# Reading a minibinder interface, edit by edit

The target is an NAD-dependent glyceraldehyde-3-phosphate dehydrogenase from Flavobacteriaceae, possibly just one domain of it.

Target sequence: MIHVAINGFGRIGRRVFRLLQDHQNIKVVAINDLADTKTLSHLLKYDSVHGRFNGEVSSDENHIIVNNEKVTLLNENHPKLIDWAPFKVDYVIESTGKFKTIPELEFHLKNGANHVILSVPPIEDDIKL

Starting design, a 90-residue minibinder: QKNKNKPKLIFILQEIDGLIYIYVYEITPDGERRPYYYEKGDLSEPLPPLDDDDDDDDESSEEYEERMAKAMVKLLLEEIELERKKELLQ

Backbone model:
């Protein structure tokens, strides 16, 4: 079982989440976003671009519940504050659009994740190729 | 334990001229950063034909977001398969 976490549950993050639902060997274990679980559950269910999500979505105070599986919501505003270790995260999807430099992305690794995938074009000065 | 010494990777996907490039940094267990090149591969998909009935100006942003989300998932799936193959070879 591969554990995925998503930092930023905007359009990219929600689309990644929906695509991953087709893969039973992958579980999204945590989402970090500043919005509350009710707001994020609604956005997941009723994505105007991709239509209604074809599964059951609900929430409680600290979880989004998708087809009876809980996804923990974290509410930290910087990767240095997010503790991934309890969730045994293999991959973090960095999709906030805010953290585009290698030192910022490394906080995910320092804080318990094994890998990071960034989807937003970085500012070239912050990436040493 | 072997898992403590596995390299940690940062993958950065960037679209340049309609192609998606993947840049990889390896962070060693001792904290060194090593650039790890990963050429453009089959993660770049041709753009779908433009829908002539589509007049939403924000759709180019949505098309970009869709391509990047699909590319991230494809990369994730390929890395999972590579790791599975490494385990079988041990």
């Amino acid at each position: 079982m591969i554990h995925v976490a998503i930092n930023g549950f905007g359009r990219i993050g929600r689309r990644v989440f929906r695509l991953l639902q087709d893969h039973q060997n992958i579980k999204v274990v945590a989402i970090n976003d500043l919005a509350d679980t009710k707001t994020l559950s609604h956005l997941l269910k009723y994505d105007s671009v991709h239509g209604r999500f074809n599964g059951e979505v609900s929430s409680d105070e600290n979880h989004i519940i998708v087809n009876n599986e809980k996804v923990t919501l974290l509410n930290e505003n910087h990767p240095k504050l997010i503790d991934w270790a309890p969730f045994k995260v293999d991959y973090v999807i960095e999709s906030t659009g805010k953290f585009k430099t290698i030192p910022e992305l490394e906080f995910h690794l320092k804080n318990g994740a094994n890998h990071v995938i960034l989807s937003v074009p970085p500012i070239e000065d912050d990436i040493k190729l | 334990q072997k898992n403590k010494n596995k390299p940690k990777l940062i993958f950065i996907l960037q679209e340049i001229d309609g192609l998606i490039y993947i840049y990889v940094y390896e962070i060693t267990p001792d904290g060194e950063r090593r650039p790890y090149y990963y050429e453009k591969g089959d993660l770049s998909e041709p753009l779908p034909p433009l829908d002539d009935d589509d007049d939403d100006d924000d759709e180019s942003s949505e098309e970009y977001e869709e391509r990047m989300a699909k590319a991230m998932v494809k990369l994730l799936l390929e890395e999972i398969e590579l790791e599975r193959k490494k385990e079988l070879l041990q």

All structures here are computed, and every change in binding is a prediction, not a measurement.

The binder's first strand pairs with the target's strand at V116 and L118 through backbone hydrogen bonds. On one side of this pairing, binder I10, Y25, I27 and R33 meet the target helix bearing I102, E106 and L109. On the other, the binder's helix lays M72, V73, L76 and I80 across a largely hydrophobic surface that includes target V16, L20, I26, I93 and I117. Earlier in that helix, binder E62 and E66 form salt bridges with target R11 and R15.

Each mutant is made from the working design, the best so far, and compared with it. Edits always name binder residues.

## 1. R33K and L75A

This mutant is predicted to bind about as well as the starting design. In the binder's third strand, R33 forms a salt bridge with target E106 and touches I102 and P103; lysine keeps only the I102 contact. In the helix, alanine is too short to reach target I117 as L75 does. The lost contacts seem dispensable here. Neither edit is kept.

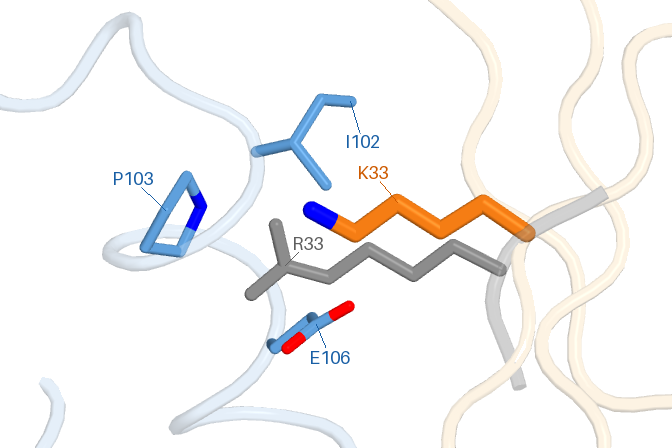
R33K beside target I102, P103 and E106, with the old side chain in gray, the new one in orange and target residues in blue. Each close-up shows one of several predicted models, with close polar atoms joined by dashes; the discussion ignores those that don't recur across predictions.

## 2. I10D and E66Q

With I10D and E66Q, the design is predicted to bind far worse. Binder I10 nestles against target I102, L105 and L109. Aspartate leaves that hydrophobic patch and hydrogen-bonds to target S119 in a shifted pose. In the helix, neutral Q66 keeps a hydrogen bond to target H50 but loses the R15 salt bridge. Putting a charge on a greasy patch is probably costly, though the broken ion pair may contribute too. Both edits are dropped.

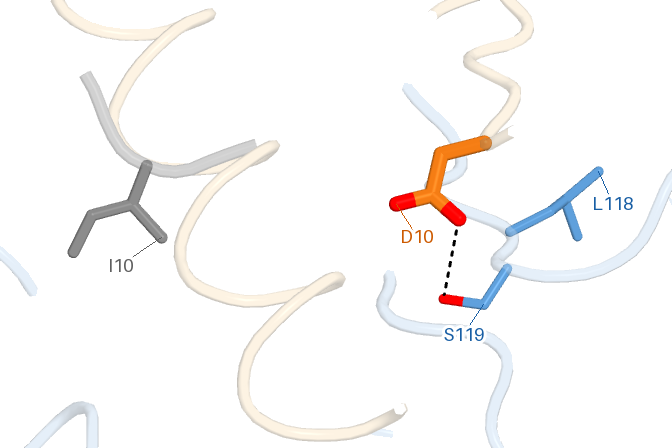
I10D with target L118 and S119, the old binder laid onto the new pose.

## 3. L13V and E79M

Predicted binding is essentially unchanged by L13V and E79M. Valine, which suits strands, preserves the backbone hydrogen bonding to target L118 and extends it to V120. In the helix, methionine rests on target Y91 just as glutamate does, suggesting that this contact needs no charge. The starting design remains the working design.

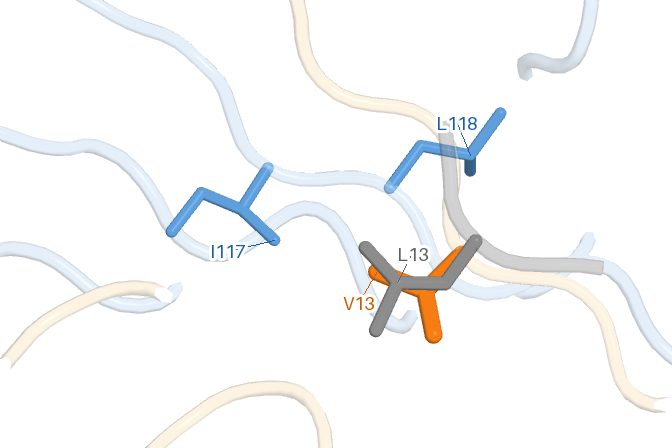
L13V near target I117 and L118.

## 4. Q14E and L76M

This pair makes a better predicted binder. Binder L76 touches target L20, Y91 and I117; the longer, more flexible methionine trades L20 for V4 and I93, perhaps fitting the target's sheet more closely. Position 14, in the first strand, only grazes the target, at P121 and P122 before and at V120 and I123 after. The edits arrive together, so neither can claim the gain. Both enter the working design.

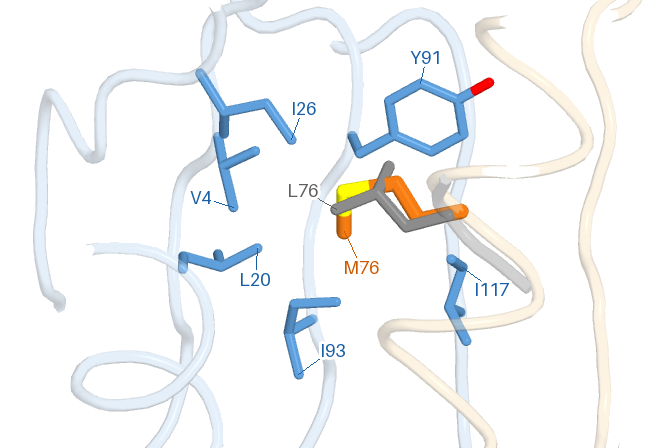
L76M among target V4, L20, I26, Y91, I93 and I117.

## 5. L9N and P35R

Adding L9N and P35R gives a design that is predicted to bind better. Asparagine retains leucine's backbone bonds to target H115 and V116, still lies against H115, and adds a hydrogen bond to that histidine. Position 35 has no lasting target contact either way, though replacing proline might ease the binder's third strand. Either change could be responsible, and both are carried forward.

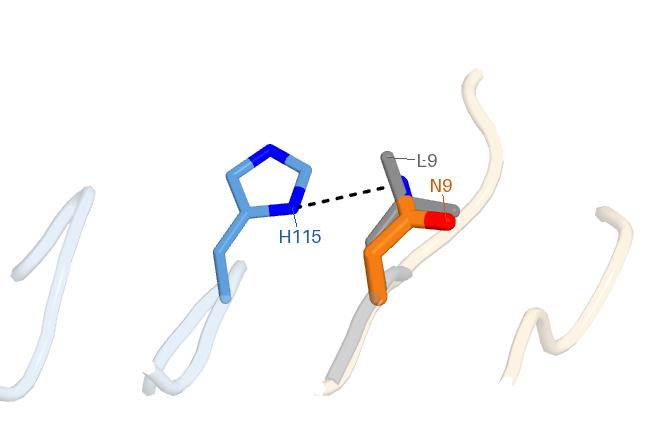
L9N next to target H115.

## 6. L50V and Y64F

These edits leave predicted binding about level. Position 50 lies in a binder loop and makes no stable target contact as leucine or valine. In the helix, Y64 only brushes target V120, whereas phenylalanine settles against P121 and P122. Aromatic rings often pair well with prolines, but no benefit shows here, and neither edit stays.

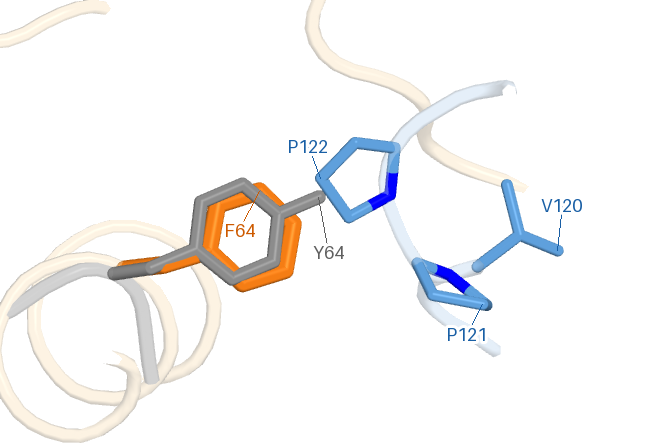
Y64F near target V120, P121 and P122.

## 7. K8E and F11W

The mutant is a far poorer predicted binder. Both edits fall in the pairing strand. Glutamate reverses the charge at position 8, keeping contact with target L109 but losing N114. Tryptophan retains F11's backbone bonds and contact with target I117, and also reaches Y91. However, binder N9 loses its backbone bond to target H115, and binder L13 leaves target S119. The larger ring or the reversed charge may unsettle the strand. Both are discarded.

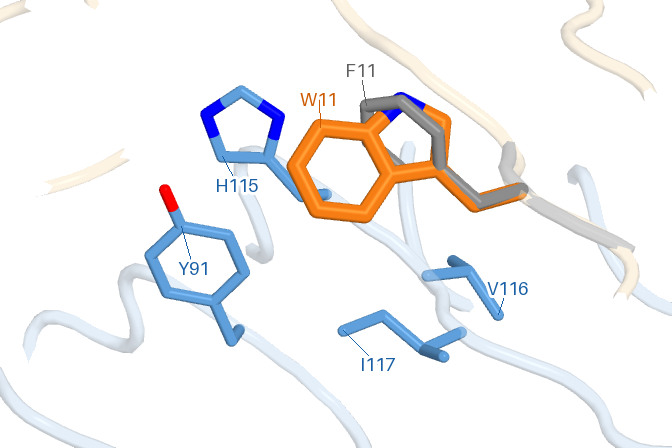
F11W with target Y91, H115, V116 and I117.

## 8. Y25K and R33H

Together, Y25K and R33H are predicted to bind worse. In the second strand, lysine still touches target I102 as tyrosine does, and gains a salt bridge with E106. Histidine gives up R33's bridge to that same glutamate and makes no lasting contact. Since mutant 1 loses the bridge without a predicted penalty, a charge beside hydrophobic I102 is a plausible cause, although histidine cannot be excluded. The working design stands.

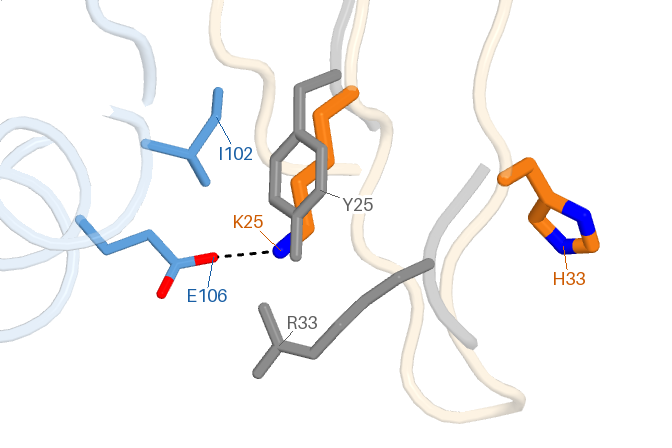
Y25K and R33H facing target I102 and E106.

## 9. Q1N and K8R

This mutant is predicted to bind much like the working design. The binder's first residue has no persistent target contact in either form. Arginine preserves K8's positive charge and its contacts with target L109 and N114, adding a hydrogen bond to the L109 backbone. Either long, basic side chain appears to serve. Neither edit is adopted.

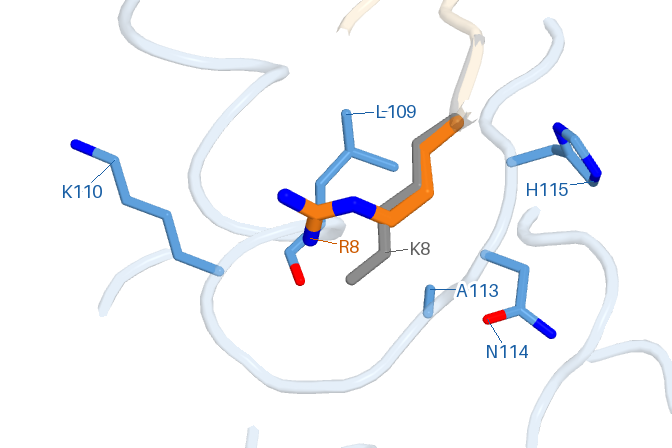
K8R near target L109, K110, A113, N114 and H115.

## 10. Y25F and L77F

The two phenylalanines make a comparable predicted binder. F25 stays on target I102, so tyrosine's hydroxyl looks unnecessary. In the helix, L77 touches only target H23, while phenylalanine also reaches L20 and I26. Meanwhile, binder I80 loses target I26 and binder M76 loses target I93, so the ring may merely redistribute the packing. Neither is retained.

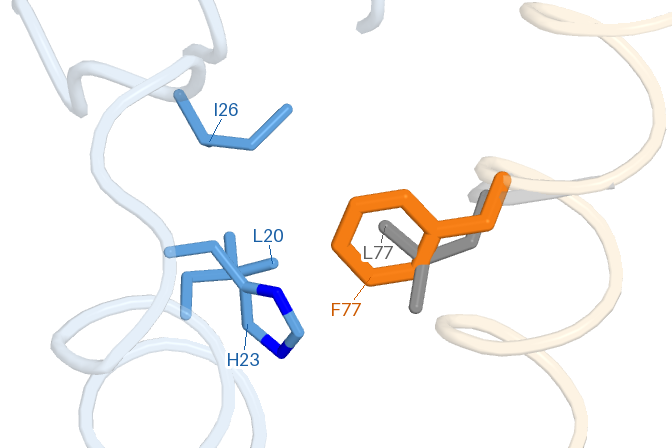
L77F against target L20, H23 and I26.

## 11. Y25L and E65Q

Predicted binding hardly moves with Y25L and E65Q. Leucine keeps the contact with target I102, suggesting that position 25 needs no aromatic ring. In the helix, glutamine lies against target R11 and I12 just as E65 does. That glutamate has no salt bridge to lose, which may explain why its charge seems expendable. The working design is unchanged.

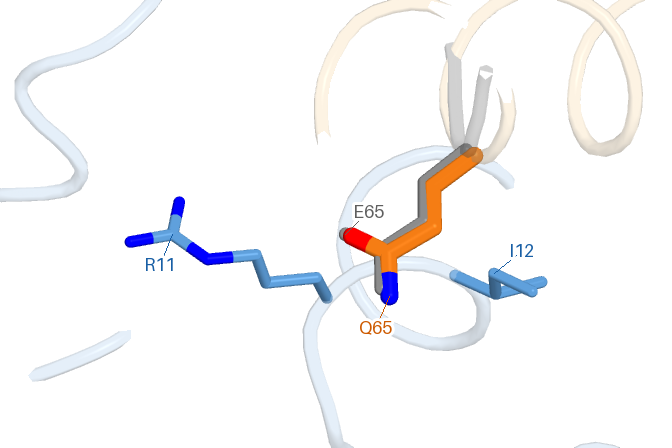
E65Q beside target R11 and I12.

## 12. L77I and I80N

This combination is a poorer predicted binder. Isoleucine at 77 keeps target H23 and adds I26. A turn further along the helix, I80 covers target I2, I26 and Y91, but asparagine holds only I2. A polar amide is a weak match for these nonpolar surfaces and is the likelier cause, although the branched isoleucine could also disturb the helix. Both edits are left behind.

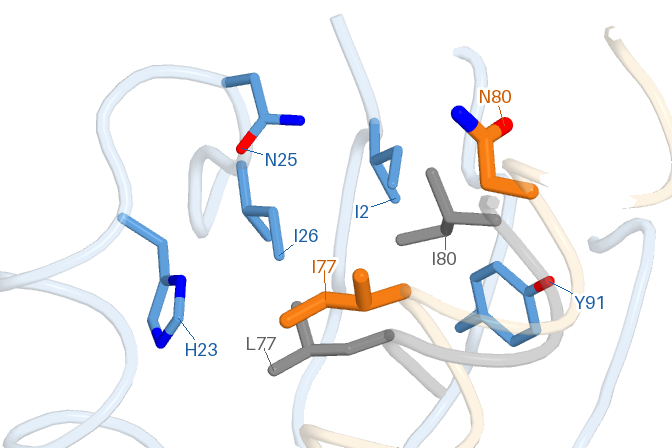
I80N and L77I with target I2, H23, N25, I26 and Y91.

## 13. Y25F and E62L

The mutant is predicted to bind about equally well. F25 again rests on target I102, this time touching E106 too. In the working design, helix residue E62 only skims target R11; leucine packs against both R11 and V49. Nonpolar contact here apparently offers no net advantage over glutamate, and neither edit is taken up.

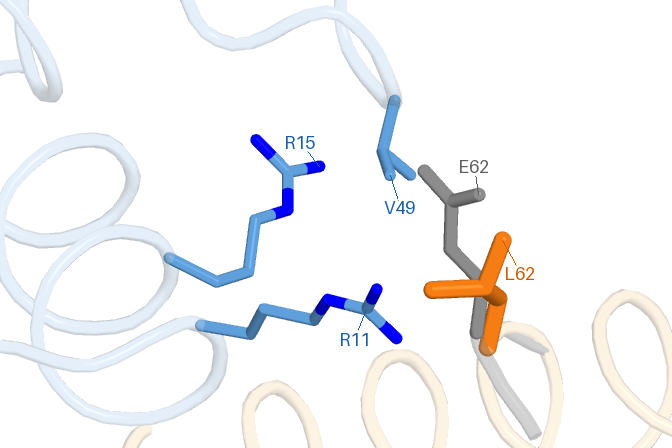
E62L near target R11, R15 and V49.

## 14. Y25L and M76L

These edits give a similar predicted binder. L25 keeps target I102, while the restored L76 gives up target V4 and I93 and regains L20. Because Y25L also appears in mutant 11 with little effect, leucine and methionine look interchangeable at 76 in this setting. That cautions against crediting methionine alone for mutant 4. The working design keeps Y25 and M76.

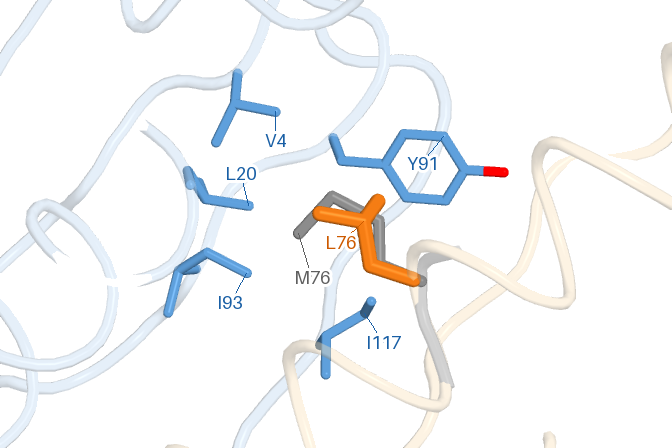
M76L among target V4, L20, Y91, I93 and I117.

## 15. N3H and E62Q

No clear change in binding is predicted for N3H and E62Q. In the binder's opening loop, histidine loses N3's faint contact with target N114. Q62 touches target V49 in place of glutamate's slight contact with R11. As with leucine, removing the charge at 62 seems to cost little. Neither edit is kept.

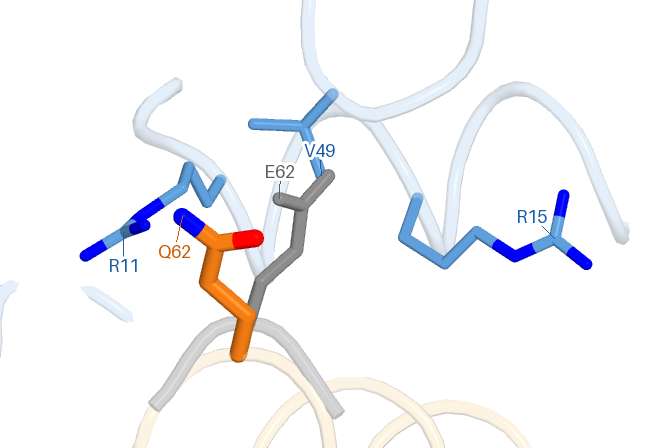
E62Q with target R11, R15 and V49.

## 16. K2R and K70R

This mutant is predicted to bind on a par with the working design. Loop position 2 has no stable target contact with either side chain. In the helix, arginine leans on target L19, which lysine scarcely reaches. Both swaps conserve charge, and the added contact appears too minor to matter. The working design stays as it is.

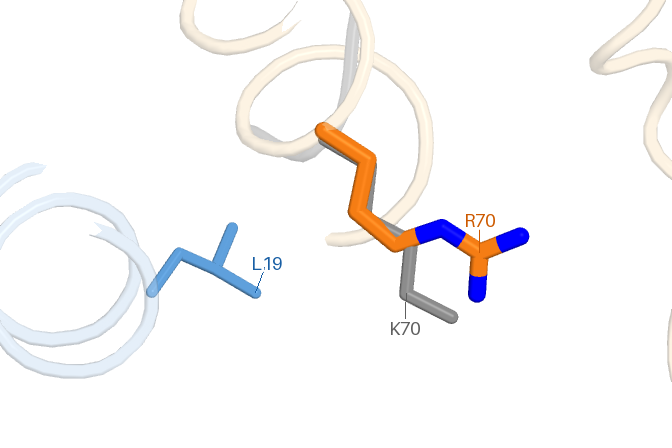
K70R beside target L19.

## What this target wants from a binder

The best design is mutant 5, carrying L9N, Q14E, P35R and L76M. It is predicted to bind far better than the starting design, and its interface is modelled with confidence.

Final sequence: QKNKNKPKNIFILEEIDGLIYIYVYEITPDGERRRYYYEKGDLSEPLPPLDDDDDDDDESSEEYEERMAKAMVKLMLEEIELERKKELLQ

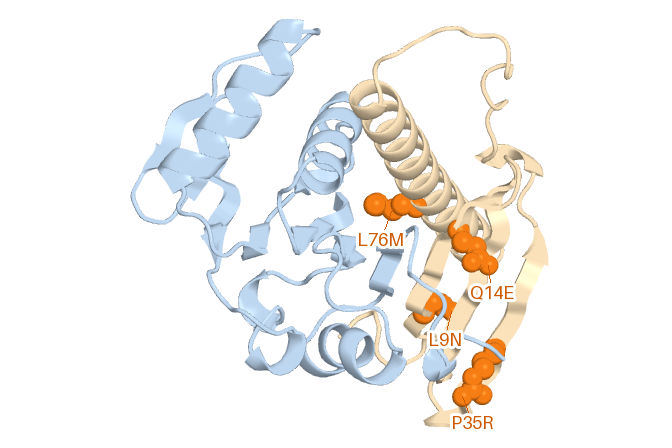
The final complex, with the target in pale blue, the binder in pale orange and side chains that differ from the start as orange spheres.

The predictions favor a binder strand whose positions 9, 11 and 13 pair with target V116, L118 and V120. Along it, they favor a basic side chain at 8, hydrophobic I10 against target I102, L105 and L109, and phenylalanine at 11 on target I117. N9 offers a hydrogen bond to target H115, though its benefit is not separated from that of R35. Binder position 25 accepts tyrosine, phenylalanine or leucine against target I102.

In the binder's helix, the favored face is nonpolar: M72, V73, methionine or leucine at 76, and I80 over target I2, I26 and Y91. Binder E66 keeps its salt bridge with target R15, while positions 62 and 65 tolerate losing their charge. Extra contacts from 64, 70 or 77 bring no predicted gain.

The changes to avoid, each seen only as a pair, are I10D with E66Q and K8E with F11W, both far poorer predicted binders, and the less damaging Y25K with R33H and L77I with I80N. Taken together, the predictions favor leaving the strand pairing undisturbed and keeping charged or strongly polar side chains off the target's hydrophobic patches.